Fitting a minibinder to a Microbacteriaceae hydrolase

A histidine on a surface helix sits at the heart of this site on a Microbacteriaceae hydrolase, offering a ring to lean against and nitrogens for hydrogen bonds. Read every effect on binding here as a prediction, since structures and outcomes alike are computed rather than measured.

Target sequence: MTPPRVLILLDVDGVLNPVAQHPRLVLSPARALLVQRLAALGDIVWATTWSPTHTFHLTRDLELPSATEGIAFPRDLHVDPRAPAPTPKLHWIARWLARQDEPPTAVVWIDDLLRPDAVDWAAAQPYPTLLVHPEPRVGLAPEHLDAVTAFVAAL

Starting 64-residue minibinder: DLVLDTRARYYFRSLKRDVKAYLSGKLSDEEFARLVRDMREFFDDNGLDFTEERAIRFFFENDY

That histidine is the target's H57. The binder's first helix lies across it, reaching from target P23 and W50 to the charged R60 and D61, while its second helix meets target T53, F56 and H57. Each round compares a variant with the incumbent, the best design so far.

Round 1. Problem: What comes of R to K at position 17 in the first helix, plus D to E at position 38 in the second? Solution: Predicted affinity decreases sharply, and the incumbent stays. Binder R17 forms a salt bridge with target D61, and binder D38 hydrogen-bonds to H57. The variant cannot be placed reliably. Both charges survive, so geometry may matter, but neither replacement is isolated.

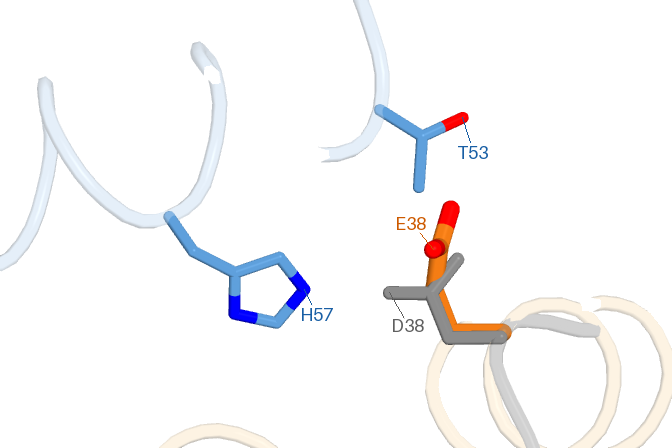
D to E at position 38, overlaid on the incumbent's pose, with the old side chain gray, the new orange, and target T53 and H57 blue. Each close-up shows one of several predicted models, with close polar atoms joined by dashes; the text goes by what most predictions agree on, which may be fewer bonds.

Round 2. Problem: What does R to E at position 17 do? Solution: It is predicted to be strongly deleterious and is dropped. No dependable binding geometry emerges, but an acid facing target D61 would plausibly turn a salt bridge into repulsion.

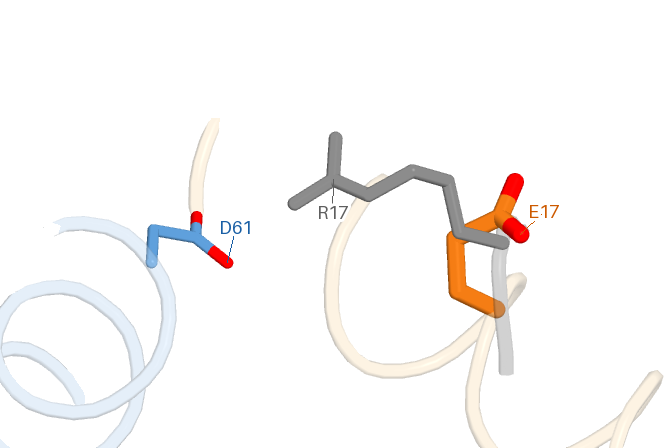
R to E at position 17, with target D61.

Round 3. Problem: How does the first helix take R to L at position 7 with Y to D at position 10? Solution: The variant is predicted to bind far worse and is set aside. Binder R7 rests against target W50 and H54, while binder Y10 nestles among L25, L27, W50, H57 and L58 and hydrogen-bonds to D61. The new contacts are uncertain. Putting a charge in that largely nonpolar patch could be costly, though the replacements cannot be separated.

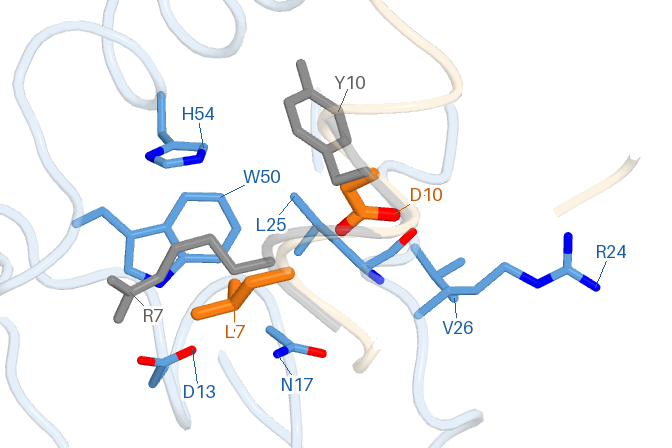
Y to D at position 10 and R to L at position 7, overlaid on the incumbent's pose near target L25, W50 and H54.

Round 4. Problem: What about R to E at position 7? Solution: Predicted affinity increases greatly, making this the incumbent. Binder E7 keeps the contacts with target W50 and H54 and adds hydrogen bonds to H54 and the S51 backbone. A carboxylate accepts hydrogen bonds where arginine's side chain donates them, which probably suits this corner.

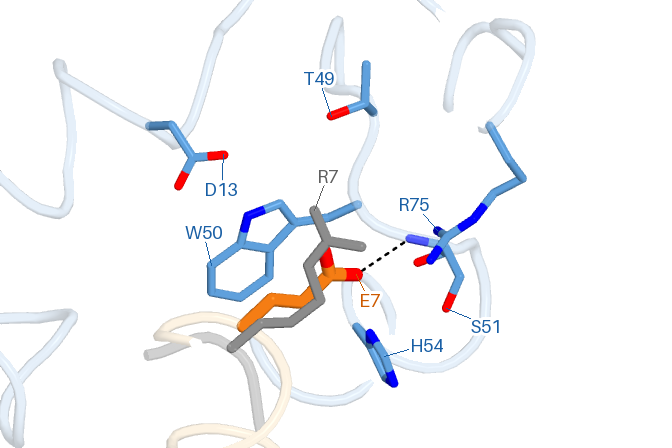
R to E at position 7, with target W50, S51 and H54.

Round 5. Problem: What follows from R to Y at position 9 with F to L at position 60? Solution: The variant is predicted to bind better, and both replacements carry forward. On the first helix, R9 only grazes target P23, whereas Y9 lies against P23 and R24. Binder T6 also gains contact with P23. Position 60, in the third helix, has no lasting target contact either way, so the tyrosine is the likelier contributor, though it is not tested alone.

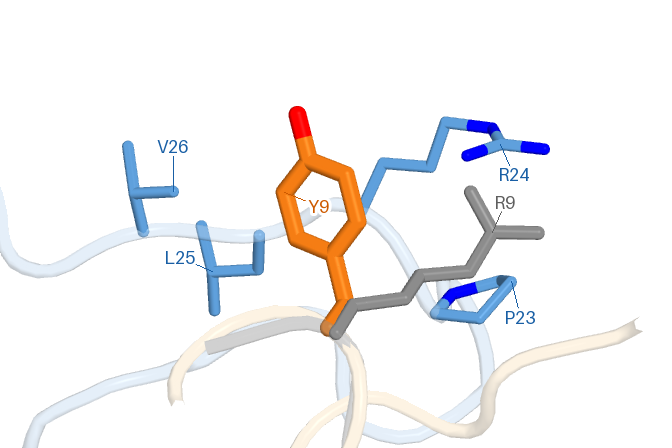
R to Y at position 9, with target P23 through V26.

Round 6. Problem: How does Y to F at position 11 fare? Solution: It is predicted to be beneficial and joins the incumbent. Either ring sits against target T53, H54 and H57, so the hydroxyl appears dispensable. Binder Y10 loses its hydrogen bond to the H57 backbone, and the contacts do not explain the gain.

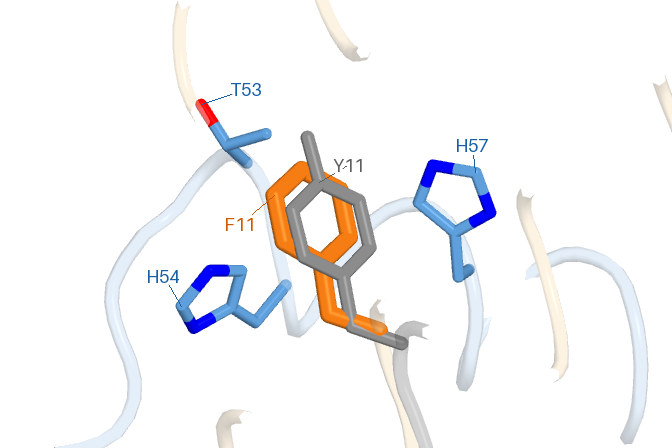
Y to F at position 11, with target T53, H54 and H57.

Round 7. Problem: What happens with D to Y at position 18, farther along the first helix? Solution: Predicted affinity decreases steeply, so D18 stays. Its salt bridge with target R60 is something a bulky, neutral tyrosine cannot supply. That may contribute, although the variant's placement is unresolved.

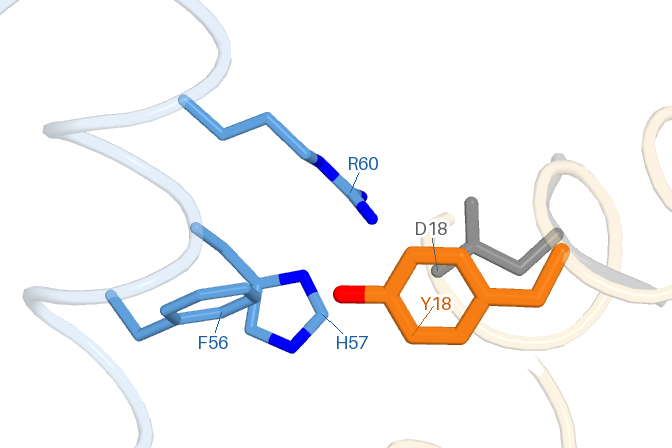
D to Y at position 18, overlaid on the incumbent's pose near target F56, H57 and R60.

Round 8. Problem: What is the effect of E to L at position 7? Solution: The design is predicted to bind much worse, and E7 remains. The modelled complex is unreliable, but leucine's side chain cannot reproduce glutamate's hydrogen bonds to target S51 and H54. Nonpolar bulk beside W50 seems insufficient.

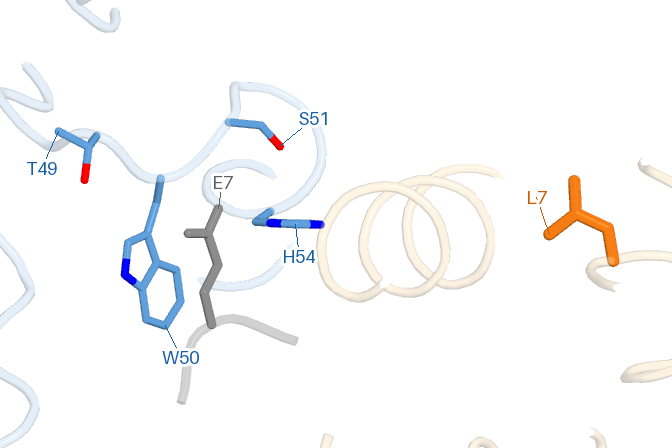
E to L at position 7, overlaid on the incumbent's pose near target W50, S51 and H54.

Round 9. Problem: What about T to Q at position 6 with E to H at position 7? Solution: The pair is predicted to be strongly deleterious and is discarded. Binder Q6 trades threonine's close contacts with target N17 and P23 for a hydrogen bond to N17. Binder H7 touches and hydrogen-bonds to W50 but gives up S51 and H54, while binder Y10 regains its bond to the H57 backbone. The new bonds apparently fail to repay the losses.

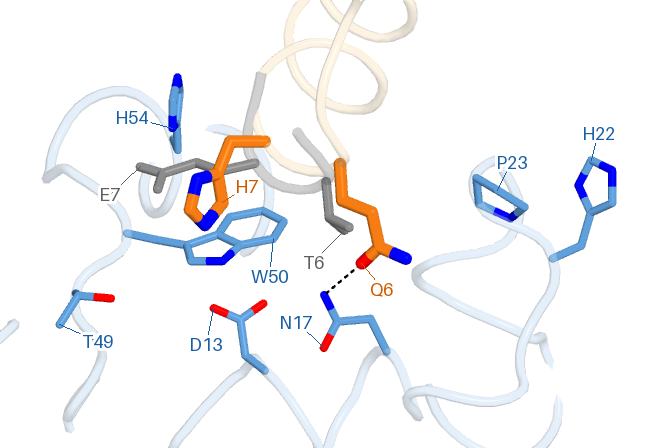
T to Q at position 6 and E to H at position 7, with target N17, P23, W50 and H54.

Round 10. Problem: How do L to F at position 4 and S to Q at position 14 fare together? Solution: Predicted affinity decreases greatly, and the incumbent holds. Binder L4, in a loop, has no persistent target contact, while S14 hydrogen-bonds to target H57 and R60. Glutamine may be too long here, but paired replacements and an uncertain pose leave that open.

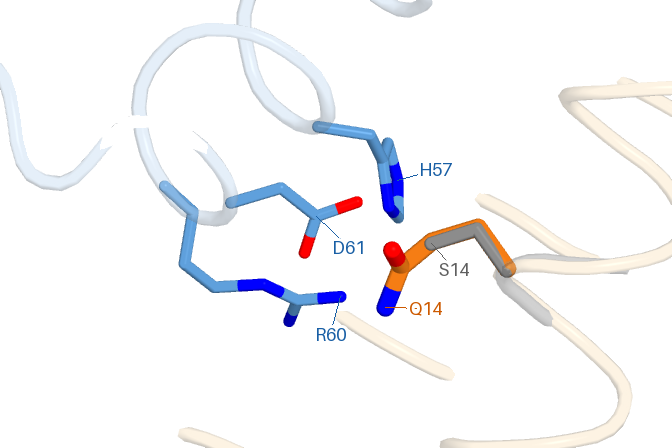
S to Q at position 14, overlaid on the incumbent's pose near target H57, R60 and D61.

Round 11. Problem: What does D to S at position 18 do? Solution: The variant is predicted to bind worse and is not kept. Serine only brushes target R60, and the salt bridge disappears. With small and large neutral residues both falling short, the negative charge is probably what counts.

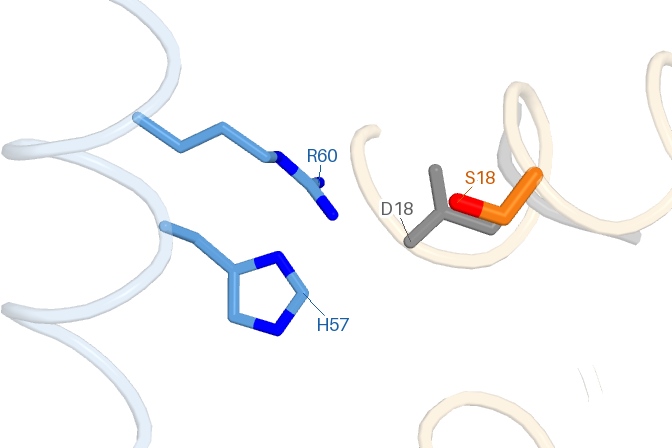
D to S at position 18, with target H57 and R60.

Round 12. Problem: What if D to Y at position 18 accompanies R to N at position 34? Solution: Predicted affinity decreases sharply, so neither is adopted. In the incumbent, D18 pairs with target R60 and R34 leans on target F56. The variant has no trustworthy placement, and because the tyrosine alone is already costly, asparagine's effect is unknown.

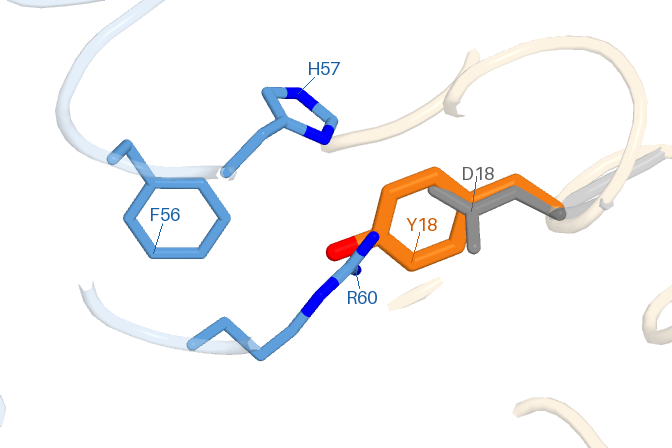
D to Y at position 18, overlaid on the incumbent's pose beside target F56, H57 and R60.

Round 13. Problem: How does the second helix take R to E at position 34? Solution: This is predicted to be highly deleterious, and R34 stays. Glutamate hardly reaches target F56, the binder shifts, and its T6 loses contact with target N17. An aromatic face generally suits a long, positive side chain better than an acid, which may explain the result.

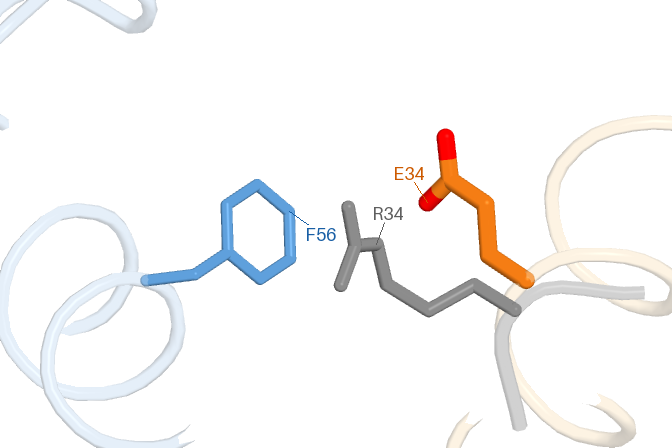
R to E at position 34, with target F56.

Round 14. Problem: What comes of S to L at position 14 with E to Y at position 41? Solution: The combination is predicted to bind far worse and is dropped. Binder L14 still touches target H57 but loses serine's hydrogen bonds to H57 and R60. On the second helix, Y41 stays against target T53 while its hydrogen bond moves to S51. Binder Y10 gains backbone bonds to H57 and L58 but leaves L27, the salt bridges from binder R17 and D18 vanish, and binder R34 nears the like-charged R60. Added bulk at either position may disturb the fit.

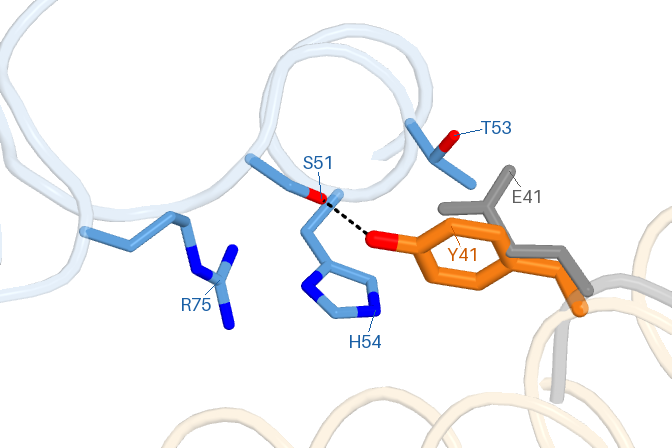
E to Y at position 41, with target S51, T53, H54 and R75.

Round 15. Problem: What about R to V at position 34? Solution: Predicted affinity decreases, leaving the incumbent in place. Valine still meets target F56, but binder T6 loses contact with P23, and binder Y10 with L27. The shorter side chain may subtly alter how the binder sits.

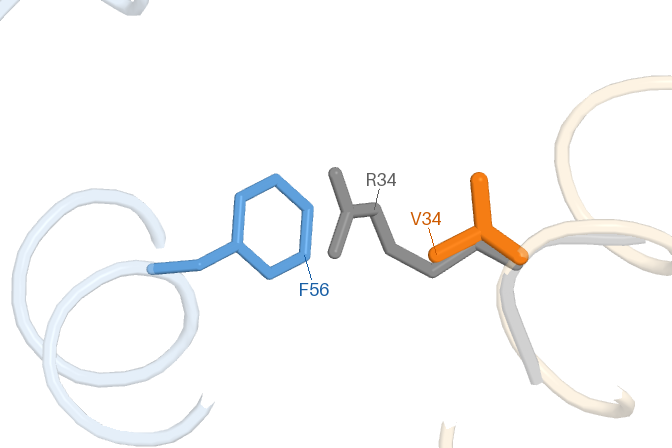
R to V at position 34, with target F56.

Round 16. Problem: What follows from S to T at position 14 with D to S at position 38? Solution: Together they are predicted to be strongly deleterious, and neither carries forward. Binder T14 touches target H57 without serine's hydrogen bonds to H57 and R60. Binder S38 merely skims T53 and H57, losing aspartate's bond to the histidine. Although binder Y10 regains its bond to the H57 backbone, the combined losses probably dominate.

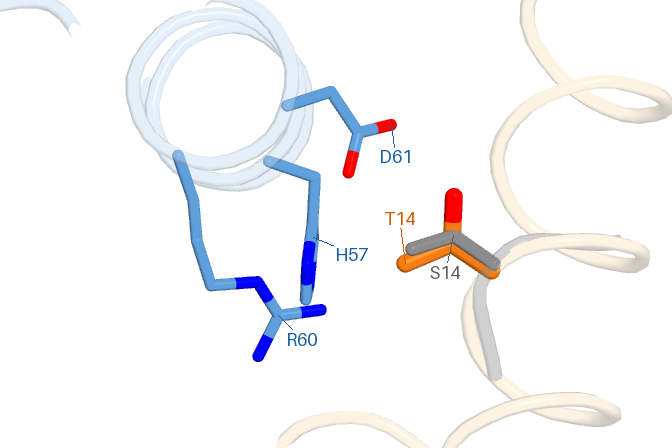
S to T at position 14, with target H57, R60 and D61.

Round 17. Problem: How does L to F at position 15 fare? Solution: It is predicted to bind much worse, so leucine remains. Binder L15 makes only glancing contact with target H57, and the variant cannot be positioned with confidence. The contacts do not explain so large a drop.

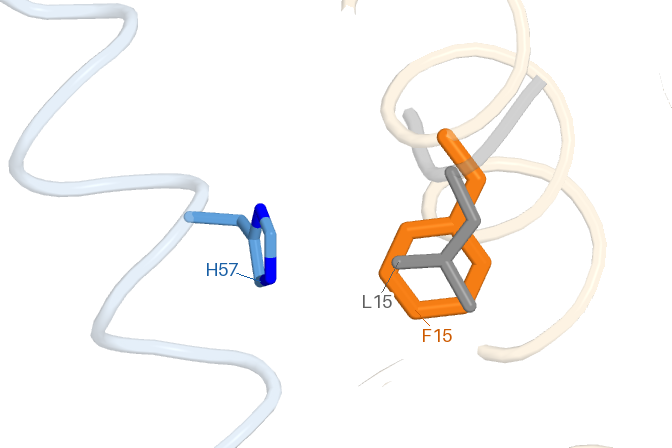
L to F at position 15, with target H57.

Round 18. Problem: What does F to S at position 11 do? Solution: Predicted affinity decreases steeply, and F11 is retained. The variant's contacts are uncertain, but serine is probably too small to cover target T53, H54 and H57 as phenylalanine and tyrosine do.

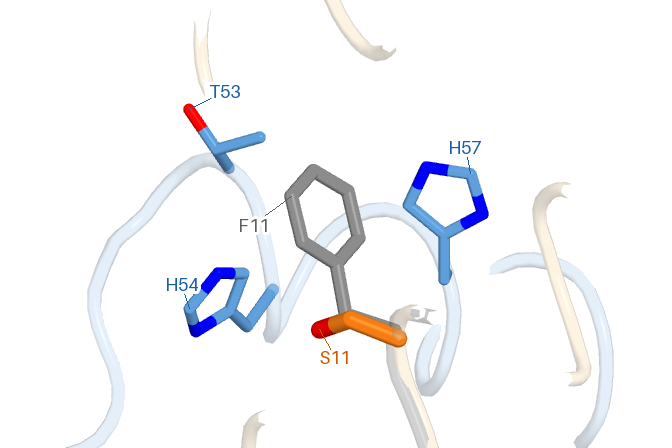
F to S at position 11, overlaid on the incumbent's pose near target T53, H54 and H57.

The best design is the incumbent from round 6, carrying R to E at position 7, R to Y at position 9, Y to F at position 11 and F to L at position 60. It is predicted to bind far better than the start, with a confidently modelled interface.

Final sequence: DLVLDTEAYYFFRSLKRDVKAYLSGKLSDEEFARLVRDMREFFDDNGLDFTEERAIRFFLENDY

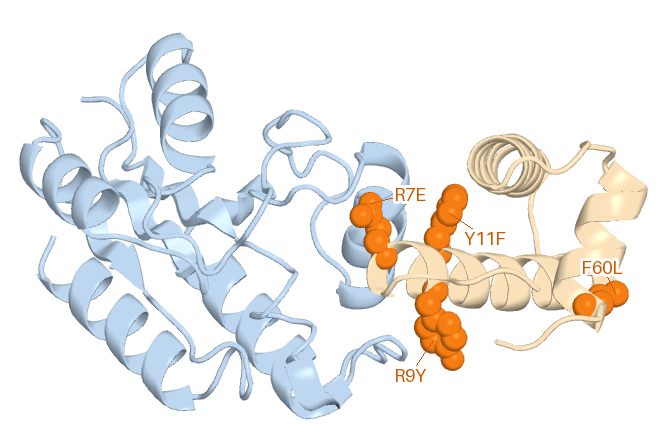
The final complex, with the target pale blue, the binder pale orange and side chains that differ from the start as orange spheres.

What does this target want? The predictions favor a first helix that carries most of the interface, with glutamate at position 7 to hydrogen-bond to target S51 and H54, and phenylalanine at 11 to cover T53, H54 and H57. They also favor complementary charges, arginine at 17 for target D61 and aspartate at 18 for R60, plus a second-helix arginine at 34 against F56.

With support only from paired replacements, they favor tyrosine at 9 against the target's P23 loop, tyrosine at 10 in the nonpolar patch, serine at 14 and aspartate at 38 bonding to H57, and glutamate at 41 bonding to T53. They argue against reversing the charge at 17 or 34, neutralizing 18, putting leucine at 7, shrinking 11 or enlarging 15, and more tentatively against crowding position 14 beside the central histidine.